Minibinder design against a metallo-beta-lactamase domain-containing protein

The site on this Pseudomonadota protein poses a mixed chemical problem. A helical face exposes a hydrophobic patch, bordered by acidic and basic side chains, with a histidine-bearing loop farther along. A binder has to cover the nonpolar surface while finding partners for charges of both signs. All structures here are models, so every effect on binding is a prediction rather than a measurement.

Target sequence: MLAYIPDDKIVYTGDILFNGGHPIVWAGPVDNWINACDLMLGWDVDVVVPGHGPITDKSGVRALKHYLEYVKAEARKRYDEGMTLEQAVDDISLKEFNSWTDAERIYVTVNNLYQEFSGDTSPPDSVKLFGLMARYEERQKMLHGGCGPNCGHSHH

Starting binder, 65 residues: HNMNPMELRIFQFLKAVKEQYPKAEFRRVFRYVTRQYRKEAKEHGKSEQAERFIKYAYDELIKNL

In the starting model, binder residues F13 and V17 in helix 1, Y21 in the following loop, and V29, Y32 and V33 in helix 2 gather around target V127 and F130. Helix 2 also supplies the polar contacts. Replacements always refer to the binder. Each mutant is made from, and compared with, the best design so far, called the reference.

1. F13N is predicted to preserve affinity. In helix 1, the phenylalanine lies against target S126, V127 and F130, whereas the smaller, polar asparagine reaches only F130. Binder E25 and Y32 also lose some packing, but Q36 gains a hydrogen bond to target D102, and E43 gains one to the backbone of target G53. These may offset the losses. The starting design remains the reference.

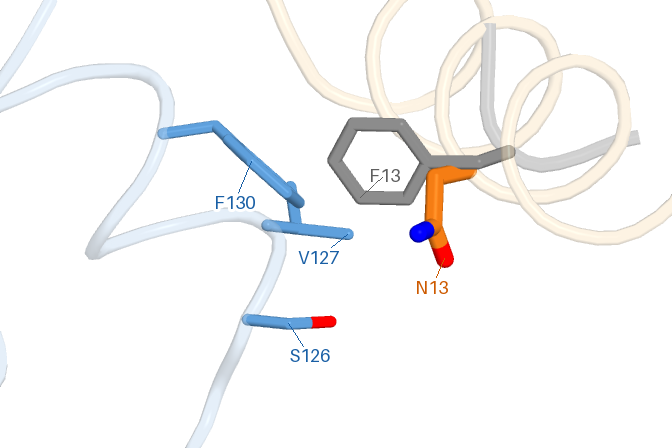
F13N beside target S126, V127 and F130, with the old side chain gray, the new one orange and target residues blue. Here and below, any dashes link polar atoms that lie close in one sampled model; only those that persist from model to model count as bonds in the text.

2. The F13Y+Y21E+E25T mutant is predicted to bind far worse. Previously, F13 and loop residue Y21 both touch target V127, and E25 in helix 2 rests against target R135. The mutant has no reliable modelled placement, so its contacts cannot be read. Adding a hydroxyl and a carboxylate near a nonpolar patch could be costly, but no single replacement can be blamed.

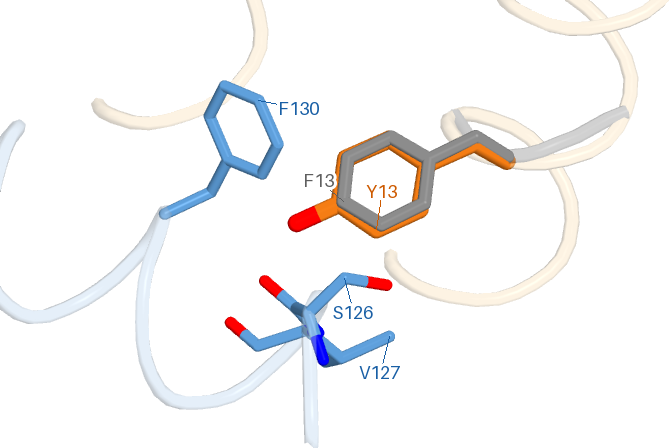
F13Y laid onto the reference pose, with target S126, V127 and F130.

3. With R28K+K39R, the predicted hold on the target is looser than that of the reference. Both replacements keep a positive charge in helix 2. K28 still lies against target E138 but loses the salt bridge that arginine makes, while R39 keeps the bridge to target D102. Binder E43 also stops packing against target H52. The missing bridge is a plausible cause, though the pair does not isolate it.

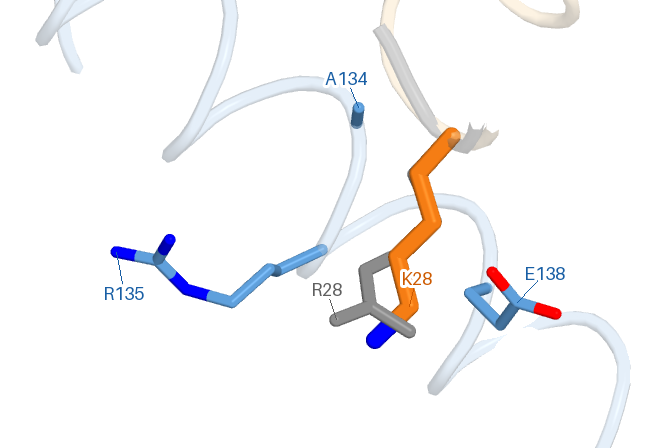
R28K with target A134, R135 and E138.

4. F13L+E43Y is predicted to make a better binder. L13 covers the same target residues as phenylalanine, S126, V127 and F130, with a more flexible side chain. In helix 2, Y43 trades a hydrogen bond to target H52 for one to the backbone of target G51, and packs against both. Binder V29 gains target A134, while Y21 and E25 lose their packing. Either replacement could supply the gain, and both enter the new reference.

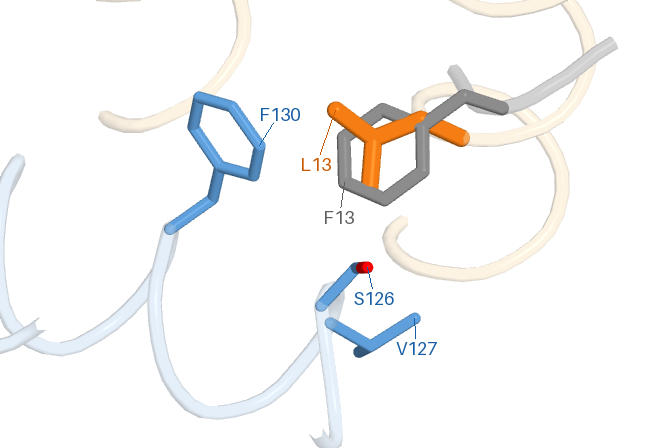
F13L with target S126, V127 and F130.

5. L13V undermines the modelled interaction. Valine keeps target F130 but no longer touches S126 or V127, and binder R31 loses a salt bridge to target E138. Shorter reach may matter in this background, although asparagine makes equally limited contact in mutant 1 at no evident cost. L13 stays.

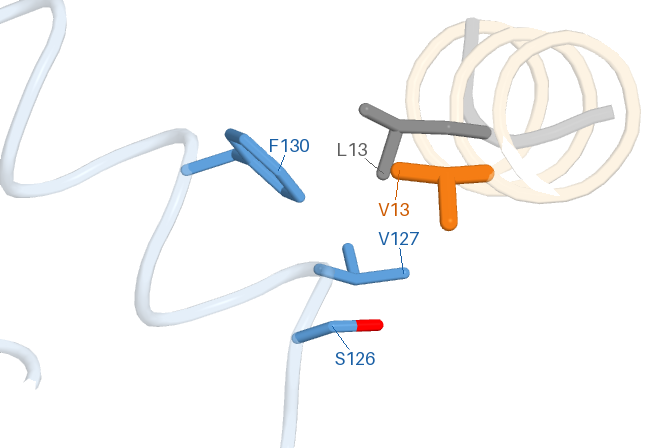
L13V with target S126, V127 and F130.

6. E40K is classed as affinity-preserving in the prediction. This helix 2 glutamate hydrogen-bonds to target H52, and the lysine instead forms a salt bridge with target D15. Having a partner available for either charge may explain why the reversal is tolerated. The reference keeps E40.

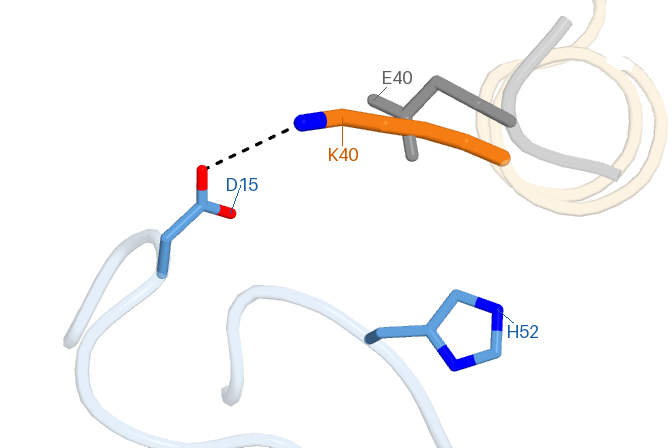
E40K with target D15 and H52.

7. The L13A mutant is expected to bind far worse. Of leucine's three target partners, alanine retains only F130. The losses spread to helix 2, where binder V29 leaves target A134, R31 loses its bridge to target E138, and Y32 leaves target F130. A lone methyl group may be too small to support the surrounding interface.

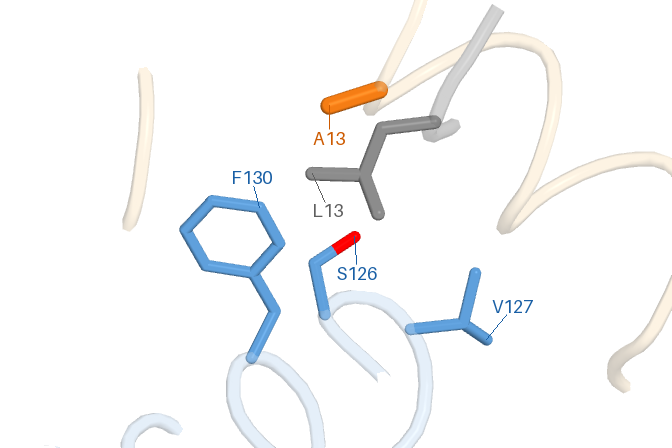
L13A with target S126, V127 and F130.

8. For L13M+V29I+K39V, the computed grip on the target is much looser. M13 touches only target F130. In helix 2, the larger I29 keeps target A134 but shifts from F130 to G131. V39 has no charge to pair with target D102 and makes no lasting contact, and the bridge from binder R31 to target E138 also goes. Packing and charge pairing change together, so their shares of the loss are unknown.

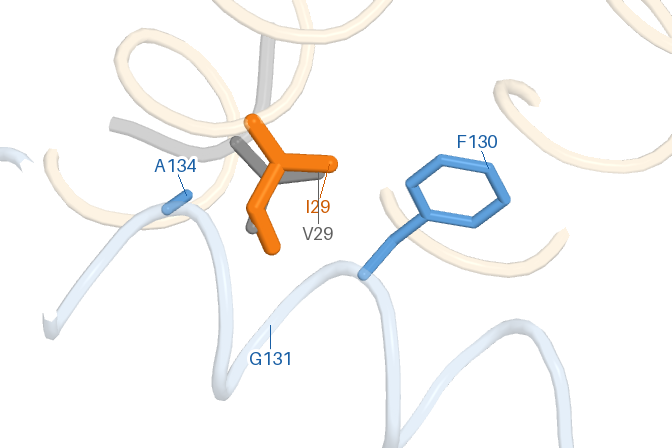
V29I with target F130, G131 and A134.

9. R28Y+V29A+K39E is predicted to leave a far poorer binder, and the model cannot place it with confidence. In the reference, R28 and K39 form salt bridges to target E138 and D102, and V29 sits against target F130 and A134. The replacements remove both positive charges, shrink a nonpolar side chain and would put an acid near D102. Any of these could contribute.

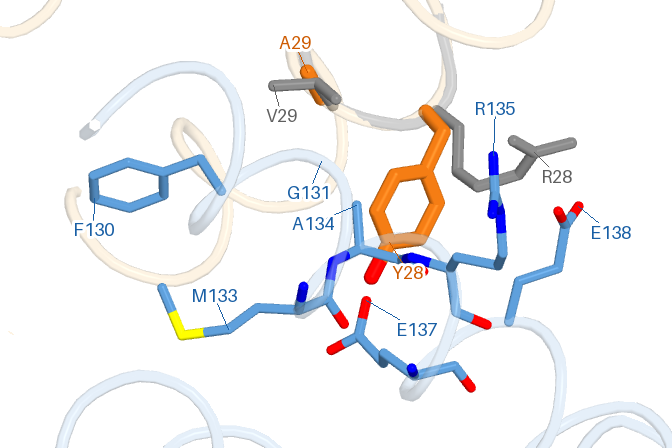
R28Y+V29A laid onto the reference pose, with target residues including F130, A134 and E138.

10. H1F+P22S+K39R reinforces the predicted interaction. Loop positions 1 and 22 make no lasting target contact before or after. R39 keeps lysine's salt bridge to target D102, although it sits near the like charge of target R105. Binder Y21 regains target V127 and E40 packs against target H52, while V29 loses target A134. These contacts do not single out a cause, and K39R is also part of the weaker mutant 3. All three replacements are carried forward.

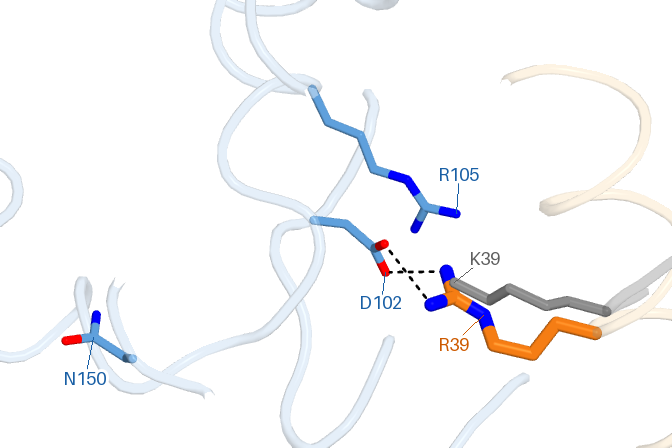
K39R with target D102, R105 and N150.

11. Y21L is predicted to enhance affinity. Both side chains at this loop position touch target V127. With leucine, neighboring binder Q20 also reaches V127, while L13 lets go of it. A compact, wholly nonpolar side chain probably fits this valine better than a phenol ring does. The replacement is tested alone, so the gain is its own, and this mutant becomes the reference.

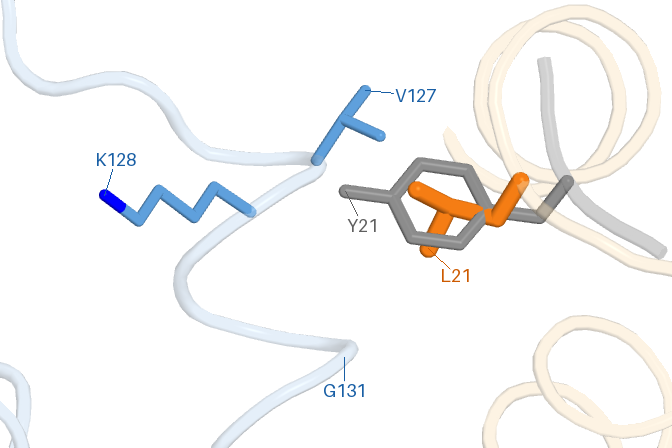
Y21L with target V127, K128 and G131.

12. The R28L mutant is expected to bind about as well as the reference. Leucine gives up the salt bridge to target E138 but packs against both E138 and R135, and binder E25 gains a bridge to target R135. Binder R31 also comes near the like charge of target K141. The new packing and ion pair may compensate, so the bridge from position 28 appears dispensable here. R28 is kept.

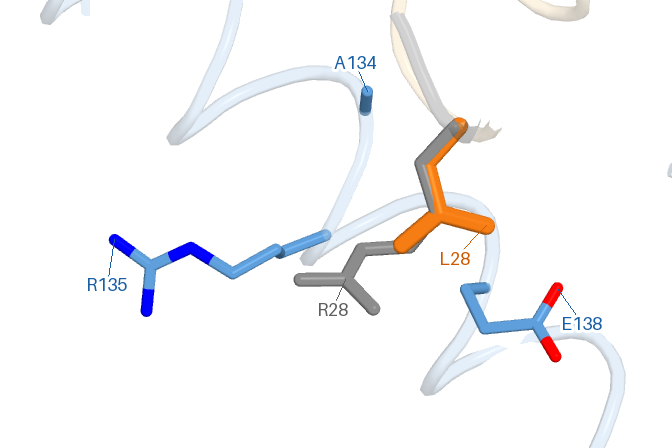
R28L with target A134, R135 and E138.

13. With L13A, now on the reference carrying L21, the predicted hold is far looser. Leucine touches target S126 and F130, whereas alanine makes no persistent contact at all. As in mutant 7, it is probably too short for this site, and the intervening replacements do not make up for it.

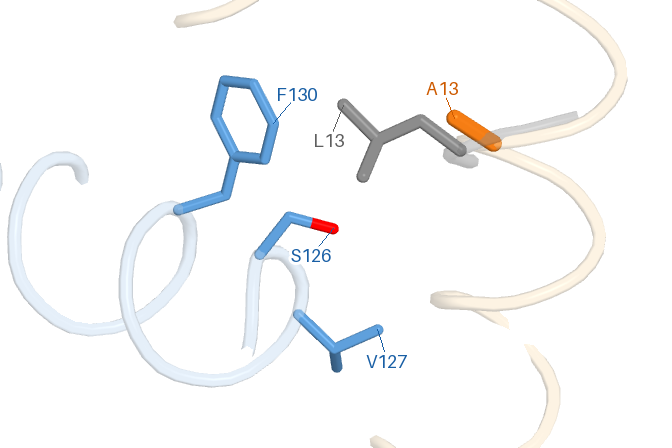
L13A with target S126, V127 and F130.

14. L13V+E40D leaves predicted binding essentially unchanged. V13 keeps target F130 and loses S126. The shorter D40 keeps the hydrogen bond to target H52 but no longer packs against it. The contacts do not explain why valine is tolerated here and not in mutant 5, and either the background or D40 could be responsible. The reference stands.

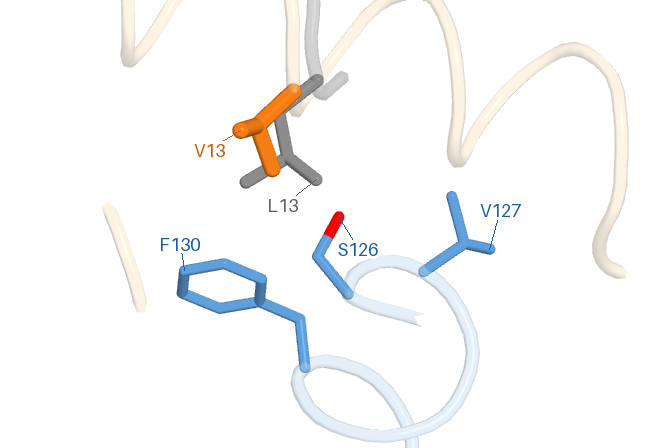
L13V with target S126, V127 and F130.

15. L13Y+Q20L severely undermines the modelled interaction, leaving no dependable pose. These helix 1 positions previously contact target S126 and F130 through L13, and target V127 through Q20. Mutant 2 also carries Y13 and fares similarly, which suggests that the hydroxyl is hard to accommodate, but tyrosine is never tested alone.

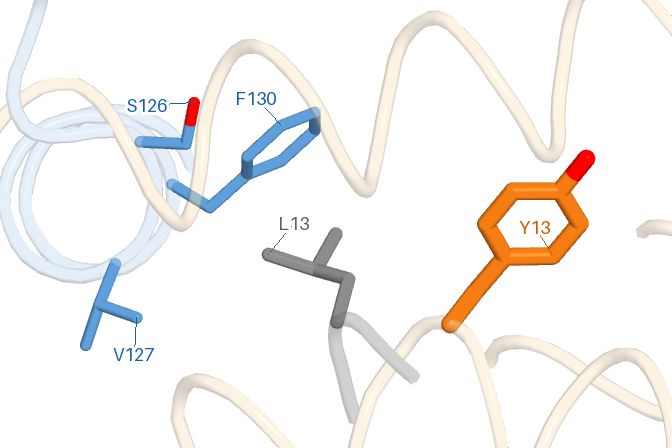
L13Y laid onto the reference pose, with target S126, V127 and F130.

16. L13N+Y32V is predicted to lower affinity sharply, and its placement is uncertain. In the reference, Y32 in helix 2 hydrogen-bonds to target E104 and packs against E104, F130, M133, A134 and E137. Valine has neither the hydroxyl nor the reach for that role. Losing the ring is a likely contributor, but L13N also removes a nonpolar partner of target F130.

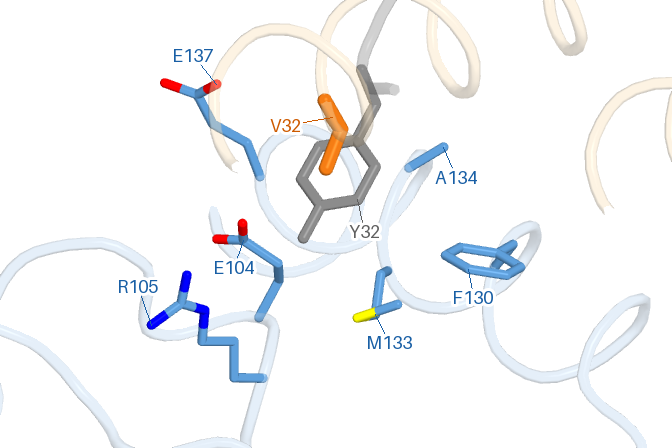
Y32V with target E104, R105, F130, M133, A134 and E137.

17. The L13N+V17W+V33Y mutant binds worse in the prediction. N13 loses steady contact, while W17 in helix 1 extends valine's contact with target V127 to S126 and F130. In helix 2, Y33 keeps target F130. Binder E25 gains a bridge to target R135, but Q20, R31 and Q36 lose their links to target V127, E138 and D102, respectively. The larger rings may partly fill the space left by leucine while displacing other contacts.

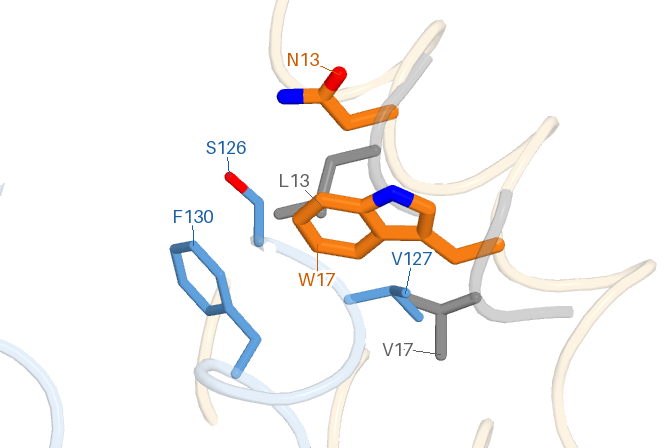
V17W+L13N with target S126, V127 and F130.

18. With Q36M+Y43E, the computed hold is neither firmer nor looser. Methionine loses glutamine's hydrogen bonds to target D102 and R105 and only grazes D102. E43 exchanges tyrosine's packing on target H52 for a hydrogen bond. Either the effects cancel or these helix 2 positions are permissive, and neither replacement is adopted.

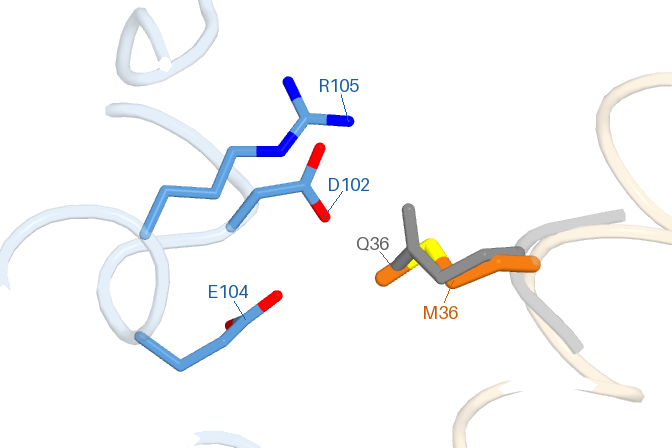
Q36M with target D102, E104 and R105.

19. L13F+A16I is predicted to leave binding about the same. F13 adds target V127 to leucine's contacts with S126 and F130, while position 16 in helix 1 only brushes V127 as either residue. Binder Q36 loses its hydrogen bond to target D102. Phenylalanine appears to be a workable alternative in this setting, but the reference is unchanged.

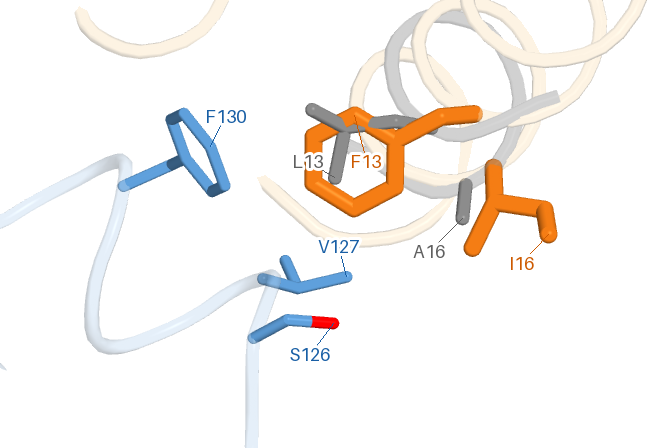
L13F+A16I with target S126, V127 and F130.

The best design overall is mutant 11, which carries H1F+F13L+Y21L+P22S+K39R+E43Y. Its interface is modelled with confidence, and it is predicted to bind far better than the starting design.

Final binder: FNMNPMELRIFQLLKAVKEQLSKAEFRRVFRYVTRQYRREAKYHGKSEQAERFIKYAYDELIKNL

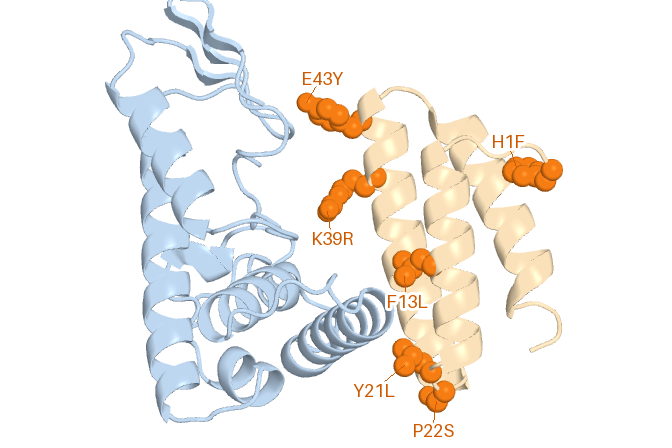
The whole final complex, with the target pale blue, the binder pale orange and side chains that differ from the start as orange spheres.

The predictions favor a nonpolar core over target V127 and F130, built from binder positions 13, 17, 21, 29, 32 and 33. Leucine at 21 is the one isolated improvement. Position 13 is best served by leucine or phenylalanine, while valine and asparagine are tolerated only in some settings. The favored design keeps valines at 17, 29 and 33, and a tyrosine at 32 that combines broad packing with a hydrogen bond to target E104. Those four positions change only in combination with others, so the evidence for them is less direct.

Around the core, the favored design points positive side chains at the target's acids: R28 and R31 at E138, R35 at E137, and R39 at D102. Position 28 also accepts leucine, and positions 36, 40 and 43 allow some variety. The clearest thing to avoid is alanine at 13. With less certainty, the predictions also disfavor tyrosine at 13, a small side chain at 32 and loss of the positive charge at 39.